Student: The site on FliS, a flagellar secretion chaperone from Xanthomonadaceae, is a helical surface where greasy side chains lie among charged and polar ones. How does an antibody Fv cover the former without burying the latter unpartnered?

Tutor: Models can suggest answers, but every structure and binding effect here is computed, and nothing is measured.

Student: The target is: MTNRTKGTPIPVCEPDPHAQVALLLQGAVHRGHIAGRALQSKDAKGCARAVMSALRIIDTLHAALDPRAGEIANRLQYLYSYVALRMLEGHGSSDPVPIAEATQLLAEIASGWAAIPLEQRAGPAIAA

The starting Fv, our first reference, is: VH: EVQLVESGAEVKKPGSSVKVSCMASGGTFSNSRISWVRQAPGQGLEWMGGIIVSEGVANYAQKFQGRVTITADASTSTVYMELSSLRSEDTAVYYCARLILRIILGSLPAYLDVWGQGTTVTVSS VL: QSALTQPASLSGSPGQSITISCSGSSSDSGVFLGVSWYQQHPGKAPKLIIYDVSKRPSGVSDRLSGSKSGTTASLTISGLQAEDEADYYCSSNLRPFTLVFGGGTKLTVL

In silico complex, binder last:
Amino acid sequence: MTNRTKGTPIPVCEPDPHAQVALLLQGAVHRGHIAGRALQSKDAKGCARAVMSALRIIDTLHAALDPRAGEIANRLQYLYSYVALRMLEGHGSSDPVPIAEATQLLAEIASGWAAIPLEQRAGPAIAA
Amino acid sequence: EVQLVESGAEVKKPGSSVKVSCMASGGTFSNSRISWVRQAPGQGLEWMGGIIVSEGVANYAQKFQGRVTITADASTSTVYMELSSLRSEDTAVYYCARLILRIILGSLPAYLDVWGQGTTVTVSS
Amino acid sequence: QSALTQPASLSGSPGQSITISCSGSSSDSGVFLGVSWYQQHPGKAPKLIIYDVSKRPSGVSDRLSGSKSGTTASLTISGLQAEDEADYYCSSNLRPFTLVFGGGTKLTVL
């Protein structure tokens, strides 16, 4: 009887860049909601973990910006920096208002990204 | 398509509280952001505060901090504004209005696109 | 107190153009996150007429236009008509979800 070795890894489908950004944006929004709920329940450690996780996602989104997109890339860089700052301020002062603001800005970015028509997704740089 | 309908006029004594309701229809309530704006007789518009319904978080103008509470009830698609320790200078028309924030290149405009009809609150002894 | 200054009143004749100013106290990013304008007729709720400095909502006359230069936003009404007689308020967001209004301008059409 011959032994069969485990097969090689099955190749995954090529990632869709639009879908990857959409998932990152949704993940950041979700972490913002977790941070806000953690503050409401006075869970400072839970808020810290959620904020740090959101900041890692925001760093990934920021690093994925295409500088060749010009003004659009600069606007998103500003917004990502502003969101990161507000999340840190909300966590540091135990204030849900900056975290809710940051989460809502991410949700607006995510909504705009999701609304890009399929025919426009094939080539353009990240940015609306 | 979105409409905001406020509760009826109120007459209150000094020192009491008033709770005005704002019922939203024609949109998705959980995505709504509702501001409260008041206008005393012959005076201008004054932003009091607002609520981000999806976050369950309200923020207030400094002048009203500690006296105003804004809440939402998703089951009835209604936002409430409660103003406590009423004084005669709180006599005003109280509007609810939907806040829109858009991300537009170079700006983050927020504006009030849909308004309730206004609720007159009269504070007198 | 309001951080946005408007003239208390203005007047004009039918057919003329008039400009209402809205000035911030000091130029920085807070005052200029966005500018909006509201028209209010007596006994009525305010109505949004301009958002993001210069954009008109659907159904607002193209006789109404907005602009900004430095720390001053402007609302211009051309071809004045009797129905333009109203109170006008500018507004800005100092933070994304925090608004402030100007003191308002009473426009009289003579």
């Amino acid at each position: 009887m011959t032994n069969r070795t485990k097969g090689t890894p099955i190749p995954v489908c090529e990632p869709d860049p639009h879908a990857q950004v959409a998932l990152l944006l949704q993940g950041a929004v979700h972490r913002g909601h977790i941070a806000g709920r953690a503050l409401q329940s006075k869970d400072a450690k839970g808020c810290a973990r959620a904020v740090m996780s959101a900041l890692r996602i925001i760093d990934t989104l920021h690093a994925a910006l295409d500088p060749r997109a010009g003004e659009i890339a600069n606007r998103l860089q500003y917004l990502y920096s502003y969101v990161a700052l507000r999340m840190l301020e909300g966590h540091g002062s135990s204030d849900p208002v900056p975290i809710a603001e940051a989460t809502q800005l991410l949700a607006e970015i995510a909504s705009g990204w999701a609304a890009i028509p399929l025919e426009q997704r094939a080539g353009p740089a990240i940015a609306a | 398509e979105v409409q905001l309908v406020e509760s009826g006029a109120e007459v209150k004594k000094p020192g009491s509280s008033v709770k005005v309701s704002c019922m939203a229809s024609g949109g998705t309530f959980s995505n709504s952001r509702i501001s409260w704006v008041r206008q005393a007789p012959g005076q201008g518009l004054e932003w009091m505060g607002g609520i981000i319904v999806s976050e369950g978080v309200a923020n207030y103008a400094q002048k009203f901090q500690g006296r105003v509470t804004i809440t939402a009830d998703a089951s009835t698609s209604t936002v409430y504004m409660e103003l406590s320790s009423l004084r005669s200078e709180d006599t005003a028309v109280y509007y609810c209005a939907r806040l829109i924030l858009r991300i537009i290149l170079g700006s983050l405009p927020a504006y009030l696109d849909v308004w309730g009809q206004g609720t007159t609150v009269t504070v007198s002894s | 107190q309001s951080a946005l200054t408007q003239p208390a009143s203005l007047s004009g004749s039918p057919g003329q153009s008039i400009t209402i100013s809205c000035s911030g106290s000091s130029s920085d990013s807070g005052v200029f996150l966005g500018v909006s304008w509201y028209q209010q007729h007596p006994g009525k709720a305010p109505k949004l007429i301009i958002y993001d400095v210069s954009k008109r909502p659907s159904g607002v006359s193209d006789r109404l236009s907005g602009s900004k230069s430095g720390t001053t936003a402007s609302l211009t009404i051309s071809g004045l008509q009797a129905e333009d007689e109203a109170d006008y308020y500018c507004s800005s967001n100092l933070r994304p979800f925090t608004l402030v209004f100007g003191g308002g301008t009473k426009l009289t059409v003579l």

Tutor: Numbering runs sequentially along each chain. H: and L: mark the binder's heavy and light chains; unprefixed residues are the target's, so H33 is a target histidine.

Student: Assume L:S29V and L:L33S are introduced in CDR-L1, where neither old residue steadily touches the target. Is binding predicted to drop?

Tutor: No, it's predicted to rise, and this variant becomes the reference. Neither new residue makes steady contact, but L:F32 now rests on Y78 and L:R95 hydrogen-bonds to Y82. The edits may reposition the loop.

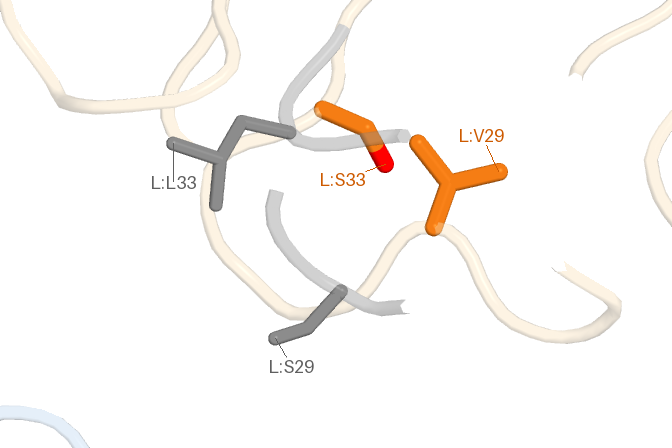
L:L33S and L:S29V, with no target residue near enough to draw; close-ups show old side chains gray, new ones orange and target residues blue. These views use one predicted model apiece and draw its polar contacts as dashes; the discussion ignores those that don't recur across predictions.

Student: H:L108 in CDR-H3 lies against L79, while L:R95 in CDR-L3 bonds to Y82 near the like-charged R86. Could H:L108W with L:R95E cost the binder some grip?

Tutor: Yes, the predicted grip loosens sharply, and no reliable pose emerges. Glutamate looks complementary to R86, but either the charge reversal or tryptophan's bulk may be unwelcome.

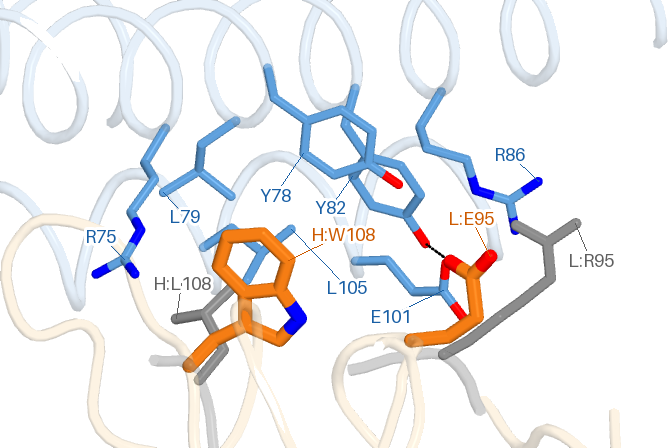
H:L108W and L:R95E, with target residues including L79, Y82 and R86.

Student: H:N59 in CDR-H2 grazes V97, and H:L101 in CDR-H3 leans on E108. Predict the direction in which H:N59D plus H:L101Y shifts affinity.

Tutor: Downward; predicted affinity falls steeply, with no dependable placement. Aspartate brings charge beside a nonpolar residue, and tyrosine may crowd the helix.

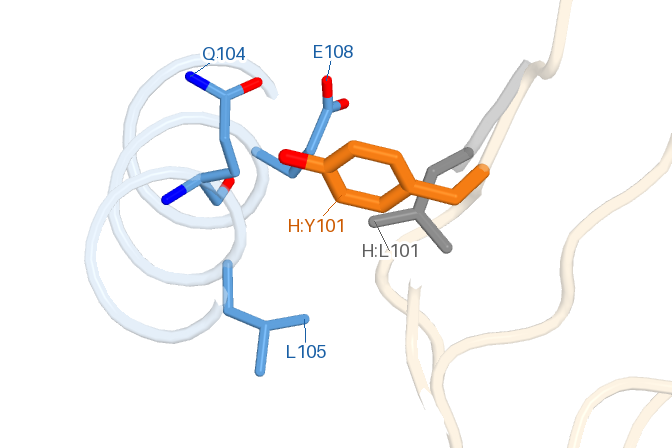
H:L101Y laid onto the reference pose, with Q104, L105 and E108.

Student: H:E55 in CDR-H2 hydrogen-bonds to H33 and Q104, makes a backbone bond with Q40, and packs against A100, T103 and Q104. L:F97 in CDR-L3 covers E101 and Q104. Could H:E55V with L:F97H give a tighter hold?

Tutor: No, the modelled hold is far looser and the pose uncertain. Valine's side chain cannot hydrogen-bond, and histidine offers a smaller, more polar ring. Either could matter.

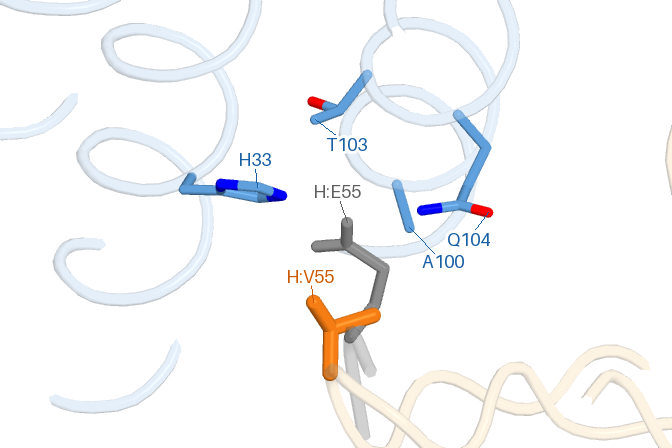
H:E55V laid onto the reference pose, with H33, A100, T103 and Q104.

Student: Now H:E55D, at that same hydrogen-bonding position, with L:P96Q, whose proline sits against Y82, E101 and L105. Tell me plainly whether they help or harm predicted binding.

Tutor: They harm it greatly, leaving no trustworthy pose. Aspartate keeps the charge but may fall short of its partners, while glutamine gives up proline's rigidity and nonpolar ring.

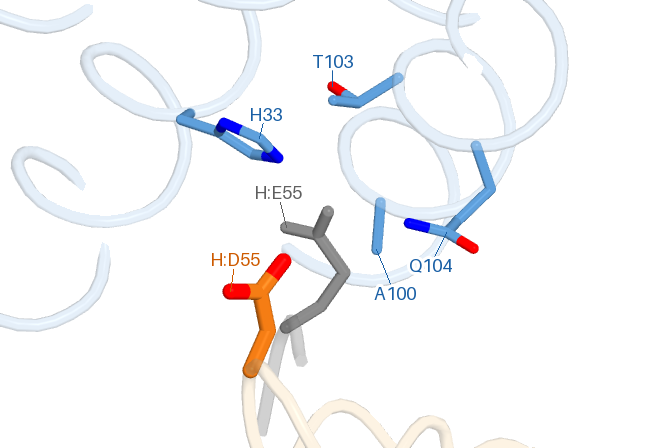
H:E55D laid onto the reference pose, with H33, A100, T103 and Q104.

Student: L:V31 in CDR-L1 touches R75, and L:R95 bonds to Y82. Assume L:V31R and L:R95W are introduced. Is binding predicted to drop?

Tutor: Yes, it's predicted to drop a long way, with no settled arrangement. The new arginine could repel R75, and tryptophan replaces a flexible cation with a bulky ring.

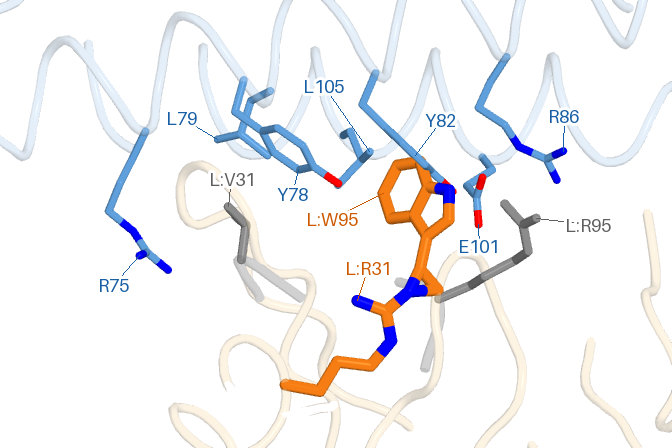
L:R95W and L:V31R laid onto the reference pose, with neighbors including R75, Y82 and R86.

Student: Could H:N59G with H:L108K, changing the light touch on V97 and the packing on L79, cost some grip?

Tutor: Yes, the computed grip is much weaker, and the binder cannot be placed reliably. Lysine would put charge against a leucine, though glycine might also slacken CDR-H2.

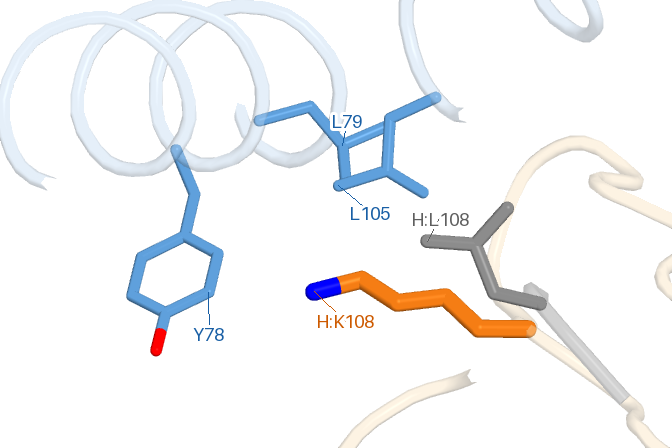
H:L108K laid onto the reference pose, with Y78, L79 and L105.

Student: H:L105 in CDR-H3 rests on I72. Predict how H:L105H shifts affinity together with L:R95F, which replaces the arginine bonded to Y82.

Tutor: Downward; expected affinity plunges and the pose is unresolved. Histidine probably suits I72 less than leucine does, but losing the cation at L:95 is another suspect.

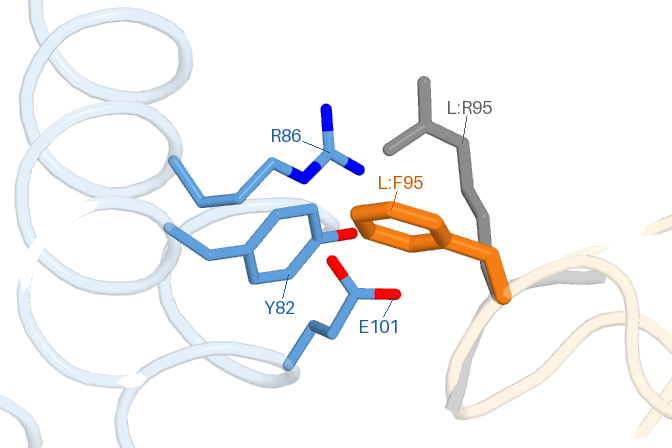
L:R95F laid onto the reference pose, with Y82, R86 and E101.

Student: In CDR-H3, H:G106 brushes I72 and R75, and H:S107 brushes R75. Could H:G106Y with H:S107I give a tighter hold?

Tutor: No, the predicted hold is looser. Tyrosine packs on I72, isoleucine on R75, and L:F97 reaches L105. However, H:L105 loses I72 and L:P96 loses E101, so the added bulk may displace existing packing.

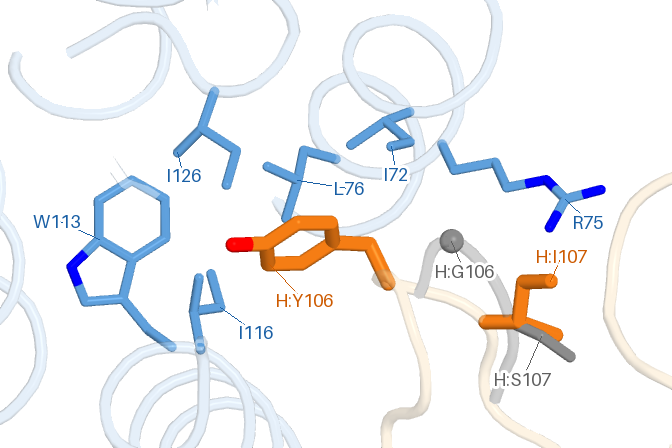
H:G106Y and H:S107I, with the old binder laid onto the new pose and neighbors including I72, R75 and L76.

Student: H:E55Q changes the partner of H33 and Q104, and L:P96F the proline against Y82, E101 and L105. Plainly, does the prediction say help or harm?

Tutor: Severe harm, with no credible pose. Glutamine keeps the length without the charge, and phenylalanine is larger than proline and frees the backbone. Either original feature may be needed.

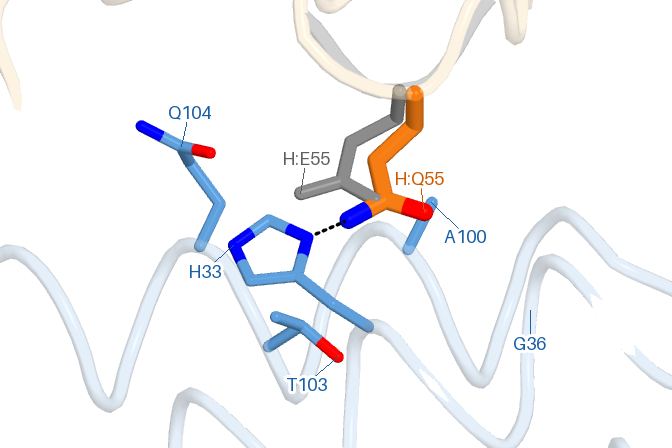
H:E55Q, with target residues including H33, A100 and Q104.

Student: Assume L:V31E and L:R95M replace the residues touching R75 and Y82. Is binding predicted to drop?

Tutor: Yes, it's predicted to drop heavily, and the docking is unreliable. Glutamate could in principle pair with R75, but this spot may prefer a nonpolar group. Methionine is long like arginine, yet uncharged.

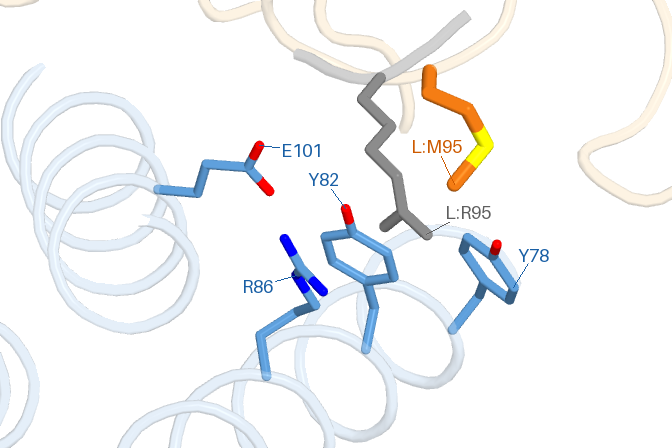
L:R95M, with Y78, Y82, R86 and E101.

Student: H:S32 in CDR-H1 has no lasting contact, and H:S54 in CDR-H2 hydrogen-bonds to Q104. Could H:S32L with H:S54Q cost some grip?

Tutor: No, the modelled grip tightens, and this becomes the reference. Glutamine keeps the bond to Q104, while leucine makes no steady contact. The longer amide may bond more comfortably, but the contacts don't explain the gain.

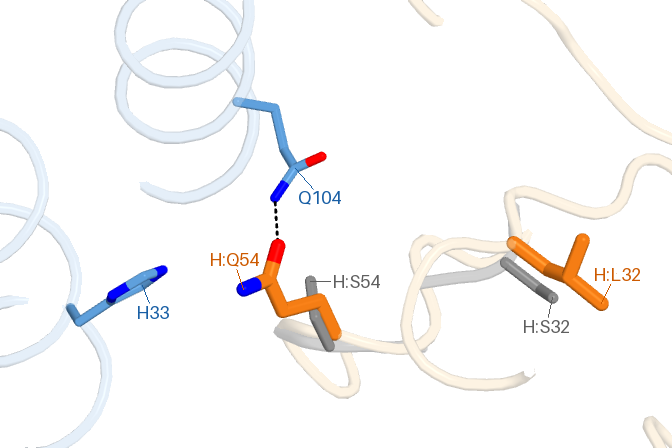
H:S54Q and H:S32L, with H33 and Q104.

Student: In CDR-H3, H:I103 now packs against L79, E108 and I109, while H:S107 has no steady partner. Predict the direction for H:I103V plus H:S107N.

Tutor: Neither direction; predicted affinity is about unchanged, so the reference stays. Valine keeps the same partners, suggesting a smaller branched side chain suffices, and asparagine skims R75. H:L101 gains packing on E108, while H:N59 loses V97 and L:P96 loses E101.

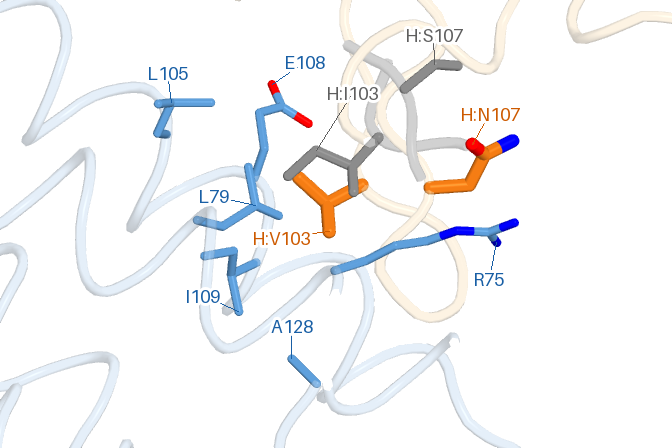
H:I103V and H:S107N, with neighbors including R75, L79, E108 and I109.

Student: Neither H:L99 in CDR-H3 nor L:N93 in CDR-L3 steadily touches the target. Could H:L99W with L:N93P give a tighter hold?

Tutor: No, a looser hold is predicted. Neither new residue gains a steady contact, though H:L101 settles against L105. The contacts leave this unexplained; bulk or a constrained backbone might distort the loops.

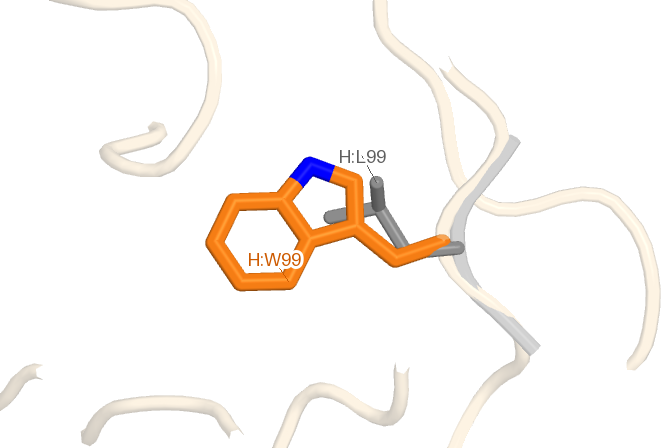
H:L99W, with no target residue near enough to draw.

Student: H:Q54 bonds to Q104, and L:G30 in CDR-L1 has no regular partner. Tell me plainly whether H:Q54S with L:G30L helps or harms.

Tutor: It harms predicted binding. Serine still bonds to Q104 and leucine gains Y78, but H:N59 loses V97. Perhaps the shorter side chain fits less well, or CDR-L1 needs glycine's flexibility.

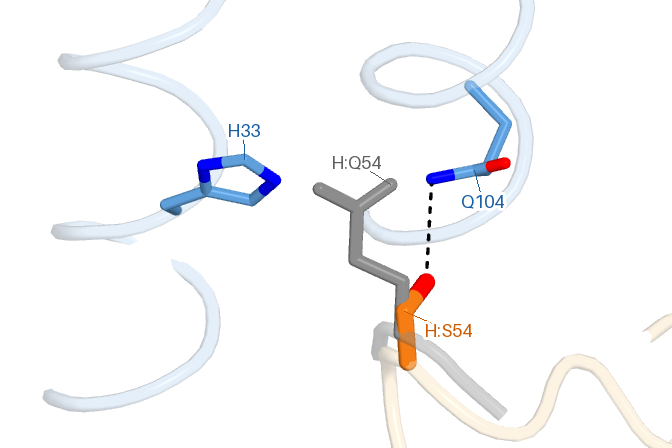
H:Q54S, with H33 and Q104.

Student: Assume H:Q54S, at that Q104 contact, comes instead with L:N93P, at a position without steady contact. Is binding predicted to drop?

Tutor: Yes, it's predicted to drop. Serine only grazes Q104, and proline gains no partner. H:R33 and H:L101 gain packing on E108, but H:V57 loses P96, H:N59 loses V97 and H:L105 loses I72. Both edits appear in other weakened variants, so neither is singled out.

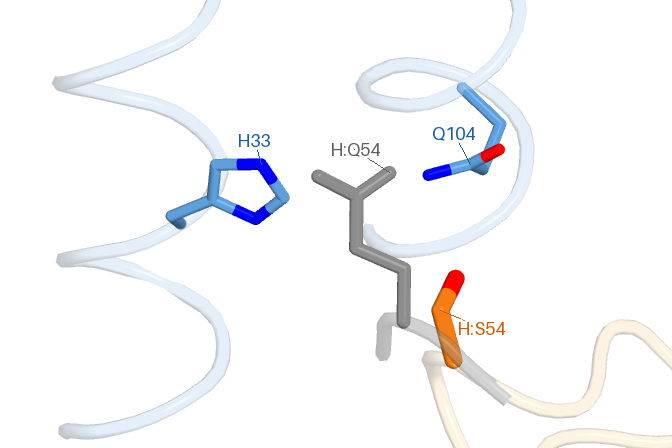
H:Q54S, shown beside H33 and Q104.

Student: H:L101 lightly touches L105 and E108, and L:R95 bonds to Y82 near R86. Could H:L101H with L:R95K cost some grip?

Tutor: No, the predicted grip tightens, making this the reference. Histidine just brushes E108, and lysine has no steady contact, so both the Y82 bond and the close approach to R86 disappear. H:R33 and H:L108 gain packing on E108, and L:V31 on L79, while H:V57 loses P96, H:N59 loses V97 and L:F32 loses Y78. Lysine may ease repulsion while keeping a useful charge, though histidine could contribute too.

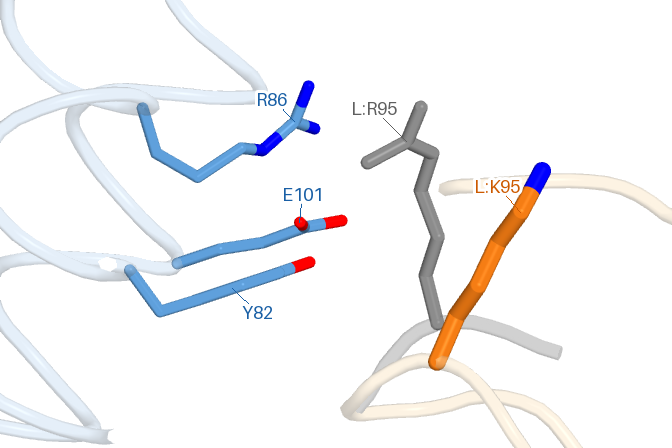
L:R95K, with Y82, R86 and E101.

Student: Which design comes out best overall?

Tutor: That last reference, carrying H:S32L, H:S54Q, H:L101H, L:S29V, L:L33S and L:R95K. It is predicted to bind far better than the start, with a confidently modelled interface.

Its sequence is: VH: EVQLVESGAEVKKPGSSVKVSCMASGGTFSNLRISWVRQAPGQGLEWMGGIIVQEGVANYAQKFQGRVTITADASTSTVYMELSSLRSEDTAVYYCARLIHRIILGSLPAYLDVWGQGTTVTVSS VL: QSALTQPASLSGSPGQSITISCSGSSSDVGVFSGVSWYQQHPGKAPKLIIYDVSKRPSGVSDRLSGSKSGTTASLTISGLQAEDEADYYCSSNLKPFTLVFGGGTKLTVL

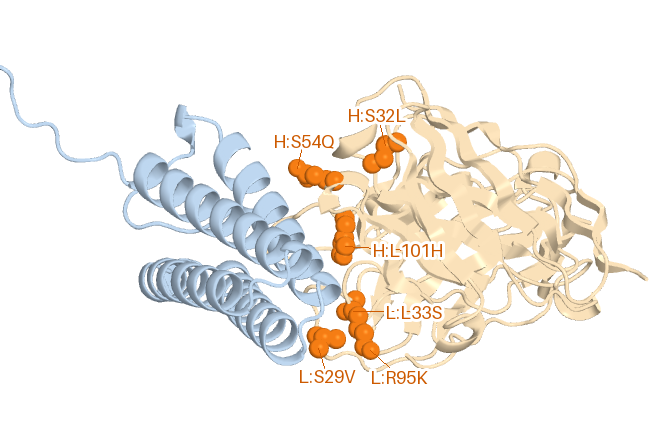
The final complex, with the target pale blue, the binder pale orange and changed side chains as orange spheres.

Student: So what does this target want?

Tutor: The predictions favor a polar network around Q104. H:R33, H:Q54 and H:E55 all hydrogen-bond to it, with the arginine also forming a salt bridge to E108 and the glutamate bonding to H33.

Around that, they favor nonpolar packing: H:I52 on Q104, H:V57 on V97 and A100, isoleucine or valine at H:103 against I109, H:L105 on I72 and H:L108 on L79. From the light chain, L:V31, L:F32, L:P96 and L:F97 cover the surface formed by Y78, L79, Y82 and L105. At L:95 they favor a cation, with lysine in the best design.

They argue against replacing H:E55 or L:P96, putting charge at L:31 or H:108, removing the positive charge at L:95, or enlarging H:G106 and H:S107 together. Because every edit comes paired, those cautions remain inferences about individual positions.